# A helical minibinder against a bacterial polysaccharide export protein

The starting design was a 66-residue helical minibinder with no settled position on its target, a bacterial protein of the polysaccharide biosynthesis/export family.

Target: MTDLIRVSVWRNPELSVEVPVRSDGMVSVPLIDDVYAAGLTPPELKEVVTRELSEFVTAPDVTIIVLQMNSRFISVIGEVRRENRISLTQDLRVLEAIALAGGFTTFADKGDVRVVRRQSDGSETTYEFDYNAYVRGRAAGTNMVLQPGDTIIVPE

Starting design: SLMGFYNELEREVKRAKSQEEVRRALRRQARKAARYAREHGLEEENRIVLAQMIRLARRYERRLAQ

Structure prediction before any mutation:
């Protein structure tokens, strides 16, 4: 769910960290507390961090490396009107993602929607969402909250 | 002395009741140490002391996070 960056301070390993950009747009850097990073390029963030560190370190030499541009996206493929990658700017559930993809086509098997999720150990888990049961007030839990990298498959 | 700031940090973090108090104490003492080091030409020595201050603060932050 988060981008991962490395803040590297030359000859200062205790200030050098790998941290996520949090959902509030902040990164936590030792000593200088939270720094607003959302919307900044690596050179811009470097300038901010360098300025903040100058009270504590003479002539700090800061490097910002983007280690992972974690996809804040999920994919919707199959029998939807617009196969698409959808941004996860807020919590999003299976049905909402399908709606953002323009909804089901007439050929969709709405009872056999699948969510494929990669786990931390590298395995994949497939979850099922049955729209027909859901609209009848059943299986509410299957309209699960999506995570970055999830793929929704709407079969025929 | 330079180590005096580390010793004061240690006293403050031992009394801290929140992670925010630990971080605030670290910033305060690290700023003082940096100023002292610049005034006395001890910038390299301060790099070592600062590393120790950060390690100390992290240890207490972790204890308070449990």
């Amino acid at each position: 769910m988060t981008d991962l960056i490395r803040v590297s301070v030359w000859r200062n390993p205790e200030l050098s960290v790998e941290v996520p950009v949090r959902s509030d747009g902040m990164v936590s850097v030792p000593l200088i507390d939270d720094v607003y990073a959302a919307g900044l390029t690596p050179p811009e963030l470097k300038e901010v961090v360098t300025r903040e560190l100058s009270e504590f370190v003479t002539a700090p030499d800061v490097t910002i490396i983007v280690l992972q541009m974690n996809s804040r996206f999920i994919s919707v493929i199959g029998e939807v009107r617009r196969e698409n990658r959808i941004s996860l700017t807020q919590d999003l559930r299976v049905l909402e993602a399908i709606a953002l993809a323009g909804g089901f086509t007439t050929f969709a098997d709405k009872g056999d929607v699948r969510v494929v999720r990669r786990q931390s150990d590298g395995s994949e888990t497939t979850y099922e969402f049955d729209y027909n049961a859901y609209v009848r007030g059943r299986a509410a839990g299957t309209n699960m909250v999506l995570q970055p990298g999830d793929t929704i498959i709407v079969p025929e | 002395s330079l180590m005096g700031f580390y010793n004061e940090l240690e006293r403050e973090v031992k009394r801290a009741k929140s992670q925010e108090e630990v971080r605030r104490a670290l910033r305060r003492q690290a700023r003082k140490a940096a100023r002292y080091a610049r005034e006395h030409g001890l910038e390299e020595e301060n790099r070592i002391v600062l590393a120790q201050m950060i390690r100390l603060a992290r240890r207490y932050e972790r204890r308070l996070a449990q």

All structures and mutation effects were inferred from computer predictions rather than measured. Each mutant was compared with the parent, meaning the best design up to that point, and all mutations were in the binder.

## The binder's helix 3

I to P at position 54 was predicted to impair binding. Neither version had a reliable pose, so contacts could not explain the drop. Proline lacks a backbone NH and tends to kink a helix, which may have disturbed helix 3.

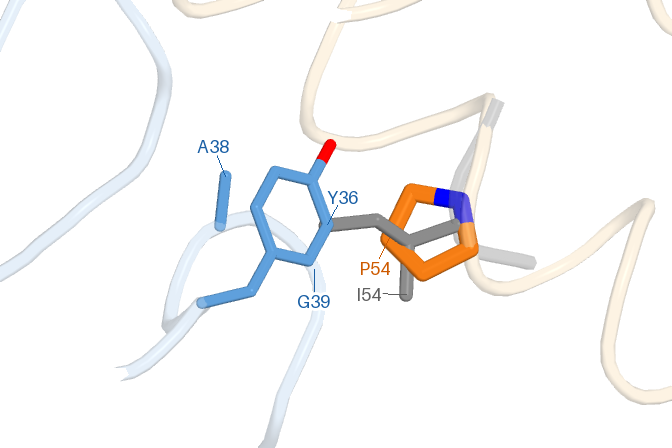
I to P at position 54, with the old binder laid onto the new pose, the old side chain in gray, the new one in orange and target Y36, A38 and G39 in blue. Here and below, any dashes link polar atoms that lie close in one sampled model; the description keeps to bonds found in a majority of the models.

R to H at position 58 left predicted binding unchanged, and the starting design remained the parent. With the binder unplaced both before and after, this said little about what the position needed.

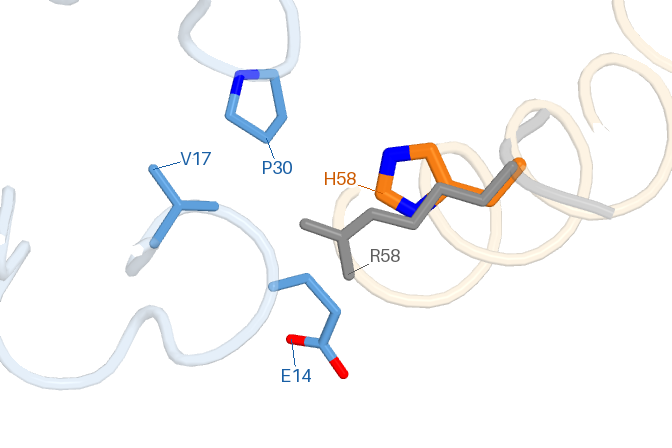
R to H at position 58, with target E14, V17 and P30.

The next mutant combined E to K at position 39 with I to L at position 54. Predicted binding was improved, and it became the parent. The binder now had a defined pose, with L54 resting against target E14 and L15, while K39 in helix 2 made no lasting target contact. Leucine suits a helix better than β-branched isoleucine and may have fitted this surface better, but the gain could not be assigned to either mutation alone.

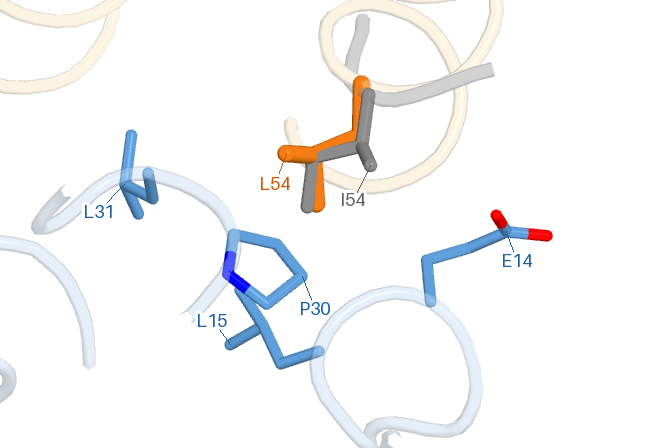
I to L at position 54, with target E14, L15, P30 and L31.

## Around target R11, E14 and L31

With E to Y at position 44, predicted binding was reduced. The parent's E44 formed a salt bridge with target R11, and the mutant had no dependable pose. Tyrosine is neutral, so the missing charge pair was a likely cause.

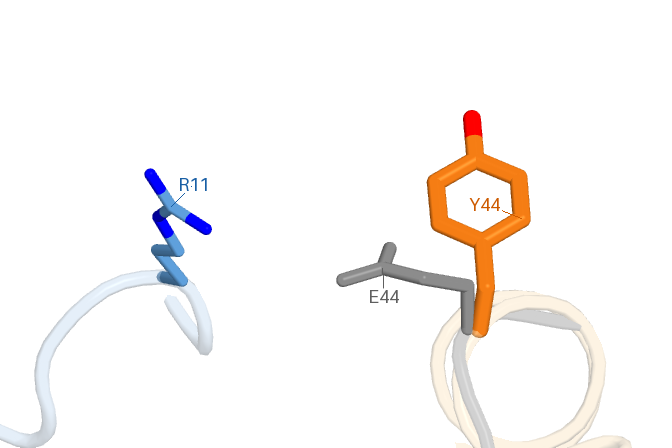
E to Y at position 44, with target R11.

R to E at position 55 was predicted to impair binding. Binder R55 had lain against target E14 and formed a salt bridge with it. After the charge reversal the placement became uncertain, plausibly because an acid could no longer pair with E14.

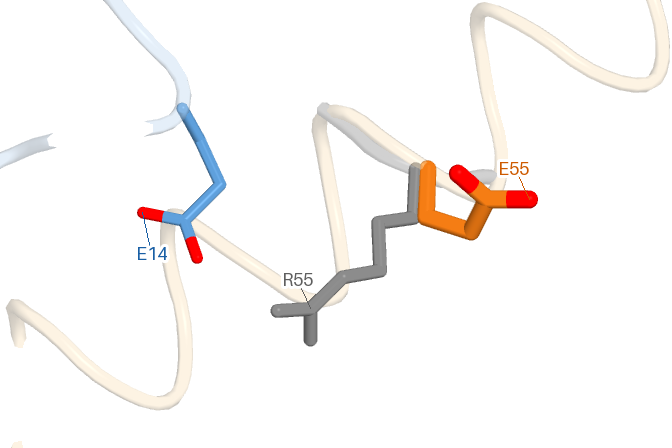
R to E at position 55, with target E14.

L to F at position 26, together with R to Y at position 58, sharply reduced predicted binding. In the parent, L26 touched target L31, while R58 held target E14 through both a salt bridge and a hydrogen bond to its backbone. The mutant lost its defined pose. Crowding by phenylalanine, loss of the arginine's charge, or both could have been responsible.

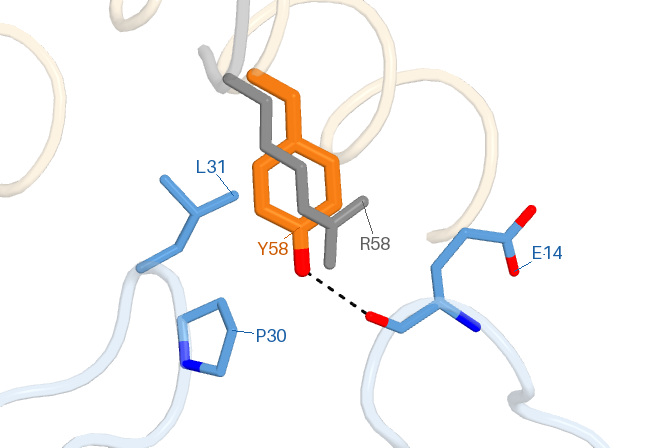
R to Y at position 58, with target E14, P30 and L31.

Predicted binding was reduced by A to L at position 51. The alanine had only grazed target E14, and with leucine the binder no longer settled in place. There may have been too little room for a larger side chain, or little to gain from a hydrophobic one beside an acid.

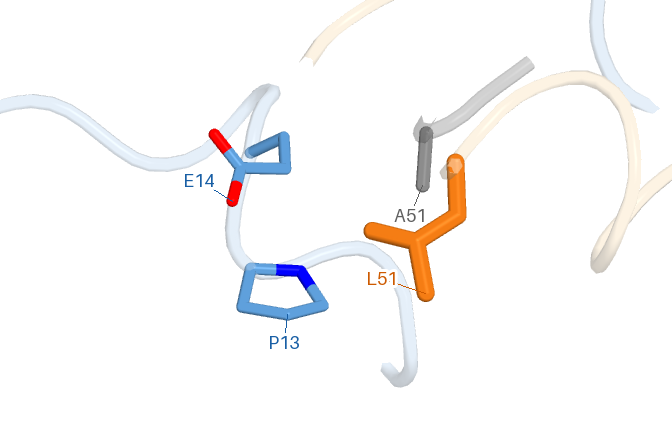
A to L at position 51, with target P13 and E14.

## Helix 2 and the near face of helix 3

Y to E at position 36 was predicted to improve binding, and this mutant became the parent. Neither residue kept a contact with the target, but elsewhere binder N46 gained a hydrogen bond to the backbone of target F56. The effect was presumably indirect, perhaps a small adjustment in how the helices sat.

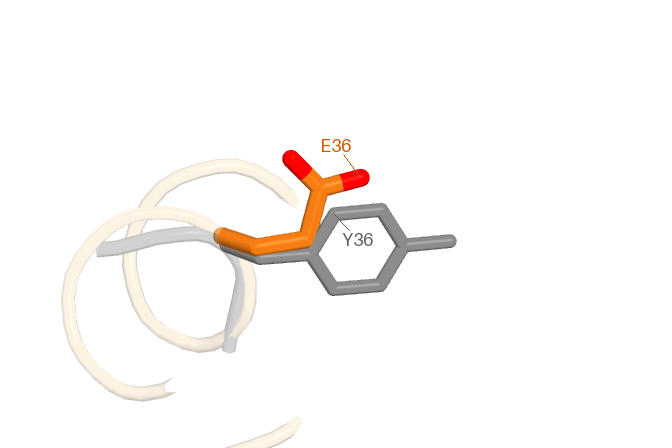
Y to E at position 36, with no target residue close enough to draw.

Pairing E to R at position 44 with R to H at position 47 reduced predicted binding. E44 had formed its salt bridge with target R11, while R47 lay against target R11 and N12 despite sharing a charge with R11. The mutant had no reliable pose. Placing a positive residue at 44, opposite R11, could account for that, though the histidine's share was unknown.

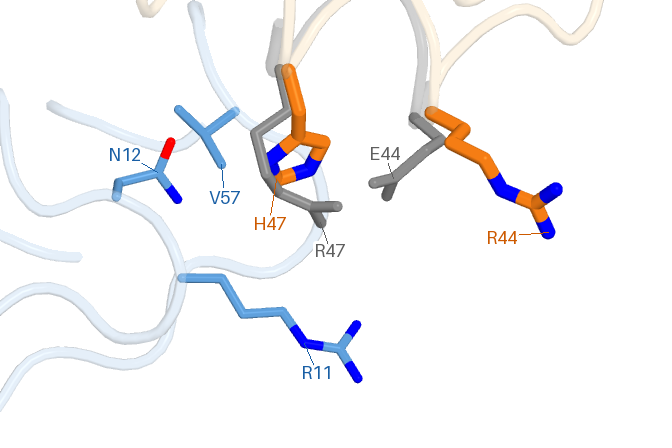
R to H at position 47 and E to R at position 44, with target R11, N12 and V57.

For L to A at position 54, predicted binding was greatly reduced. The leucine had covered target E14 and L15, and trimming it to a methyl group left the binder without a settled position. This single mutation suggested that nonpolar bulk here helped anchor helix 3.

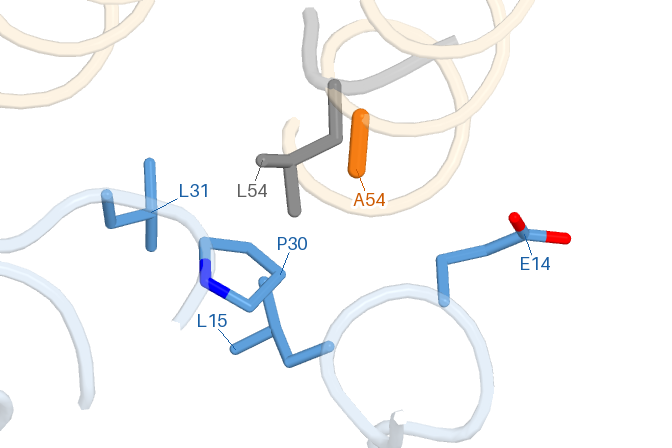
L to A at position 54, with target E14, L15, P30 and L31.

## Around target F56 and T58

E to Y at position 43 made no appreciable difference to predicted binding, so the parent was kept. Glutamate and tyrosine both leaned on target T58, suggesting that this contact did not depend on charge or exact shape.

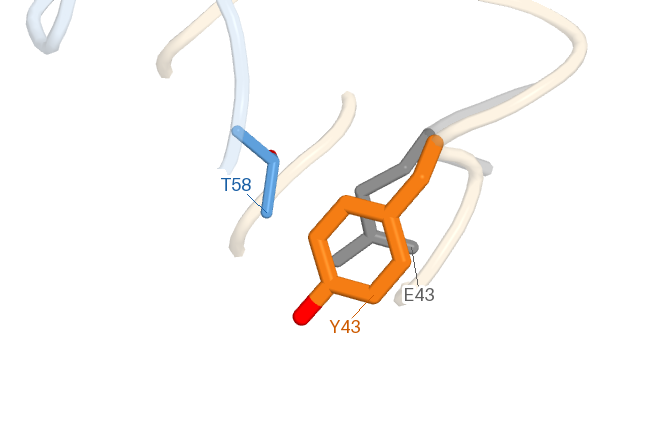
E to Y at position 43, with target T58.

A to D at position 34 plus N to W at position 46 was predicted to impair binding. Position 34 still touched target F56, and position 46 still hydrogen-bonded to its backbone. Elsewhere, binder R38 gained a hydrogen bond to target T58, binder E43 lost contact with T58, and binder E20 no longer sat near the like-charged target D33. These mixed changes gave no clear explanation. An acid against an aromatic ring may have been costly, as may the tryptophan's bulk.

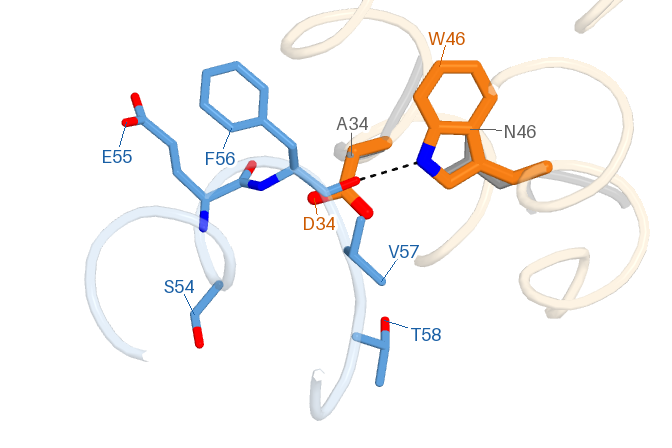
A to D at position 34 and N to W at position 46, with target S54, E55, F56, V57 and T58.

A mutant carrying A to L at position 30 and E to R at position 44 had reduced predicted binding. A30 had sat against target F56 and E44 had paired with target R11, but now the pose was uncertain. Both mutants with R44 had fared worse, although each carried a second mutation, so crowding by L30 remained only a possibility.

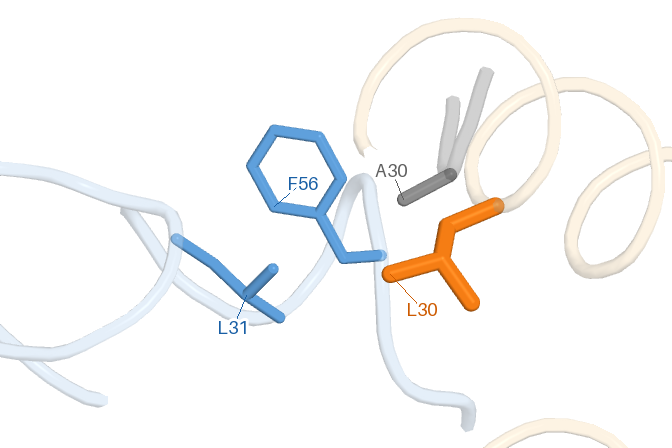
A to L at position 30, with target L31 and F56.

N to I at position 46 also reduced predicted binding. The hydrogen bond to the backbone of target F56 gave way to a glancing contact, consistent with isoleucine having no side-chain donor. Binder L50 gained contact with F56, but binder R27 lost its packing on target L31 and binder E43 its packing on target T58. The added hydrophobic contact apparently did not make up for the losses.

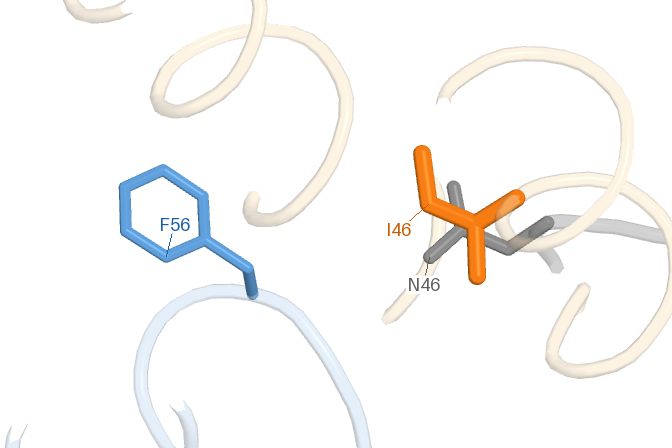
N to I at position 46, with target F56.

## The connecting loop and the flanking positions

L to Q at position 42 was predicted to improve binding substantially, and this mutant became the parent. The residue lay in the loop between helices 2 and 3 and had no steady contact with the target in either form, so the contacts did not explain the gain. A polar side chain may have suited the loop and helped it position the two helices.

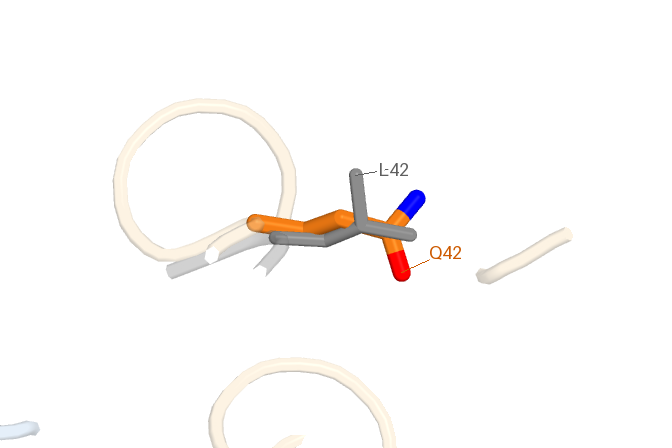
L to Q at position 42, with no target residue close enough to draw.

Predicted binding was essentially unchanged by A to L at position 25 with R to A at position 63, and the parent stayed. Neither position engaged the target before or after, which fitted the neutral result.

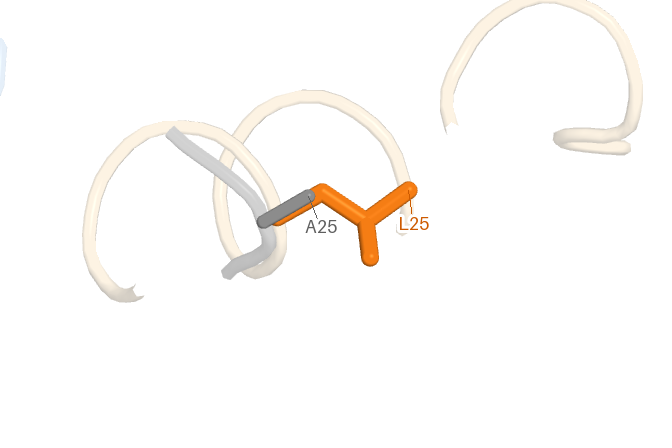
A to L at position 25, with no target residue close enough to draw.

## The charge pairs at target R11 and E14

E to M at position 44 reduced predicted binding. Methionine made no lasting target contact, so the salt bridge with target R11 was gone, and binder R47 also lost its hydrogen bond to the R11 backbone. Methionine roughly matches glutamate in length, which pointed to charge as the important feature, in line with the tyrosine and arginine mutants.

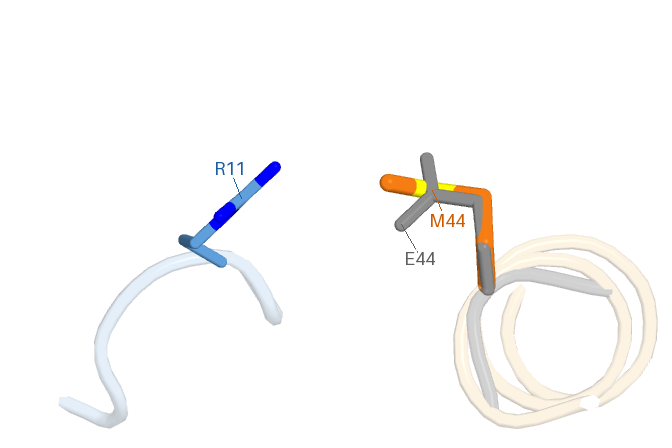
E to M at position 44, with target R11.

R to E at position 55, now made in the current parent, was predicted to impair binding here too. The arginine's packing and salt bridge with target E14 disappeared, and the glutamate found no steady partner on the target. The same result in two backgrounds supported a preference for positive charge.

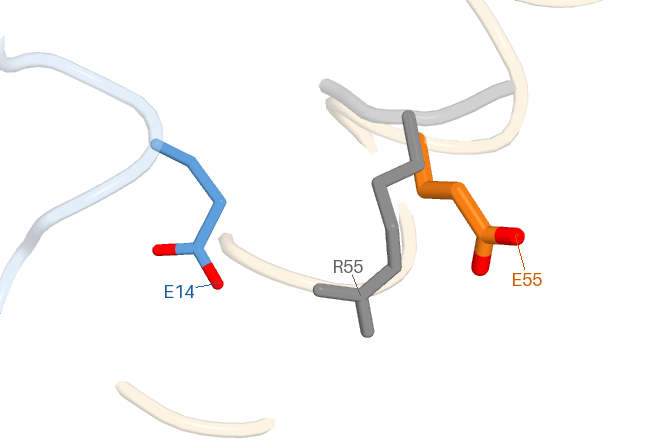
R to E at position 55, with target E14.

With R to Y at position 55, predicted binding was reduced. Tyrosine did not keep the arginine's contacts with target E14. Binder A51 came to rest against E14, but binder R58 lost its own salt bridge to it. Since a neutral residue also fared worse, the cost at position 55 probably came from losing the arginine and not merely from repulsion.

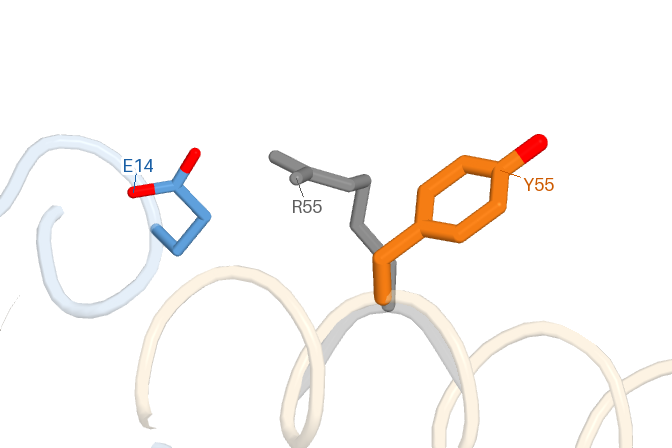
R to Y at position 55, with target E14.

## The whole interface

The best design was the parent that arose from L to Q at position 42. It also carried Y to E at position 36, E to K at position 39 and I to L at position 54. Its predicted binding was greatly improved over the start and its pose was well defined, although L54 was the only new residue in steady contact with the target.

Best design: SLMGFYNELEREVKRAKSQEEVRRALRRQARKAAREARKHGQEEENRIVLAQMLRLARRYERRLAQ

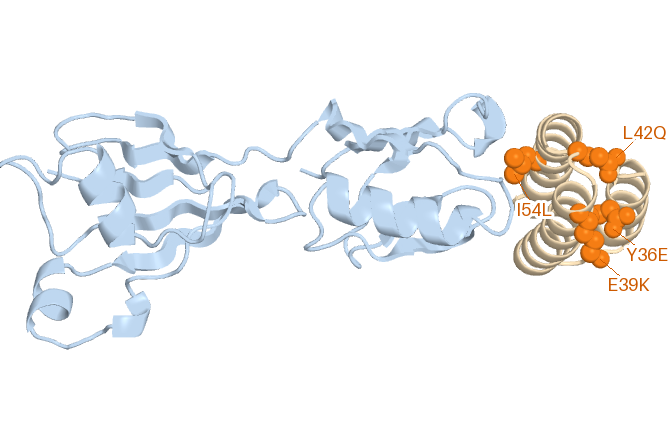
The whole final complex, with the target in pale blue, the binder in pale orange and the side chains that differ from the start as orange spheres.

The predictions favored nonpolar packing flanked by matched charges. Binder L54 covered target E14 and L15, binder L26, R27 and L50 met target L31, and binder R27, A30, R31 and A34 lay against target F56. The alanines at 30 and 34 were replaced only in double mutants, so a need for small residues there remained tentative.

For charge, they favored an acid at position 44 opposite target R11, and arginine at 55 opposite target E14, joined by R58. Binder R27 and R31 also paired with target D33 and E55 respectively, though neither was mutated. Binder N46, R47 and R38 hydrogen-bonded to the target backbone at F56, R11 and S54 respectively. Position 43 accepted either glutamate or tyrosine, and away from the target, glutamate at 36 and glutamine at 42 were preferred.

The changes to avoid, as far as the predictions went, were proline or alanine at 54, leucine at 51, isoleucine at 46, and removing or reversing the charge at 44 or 55.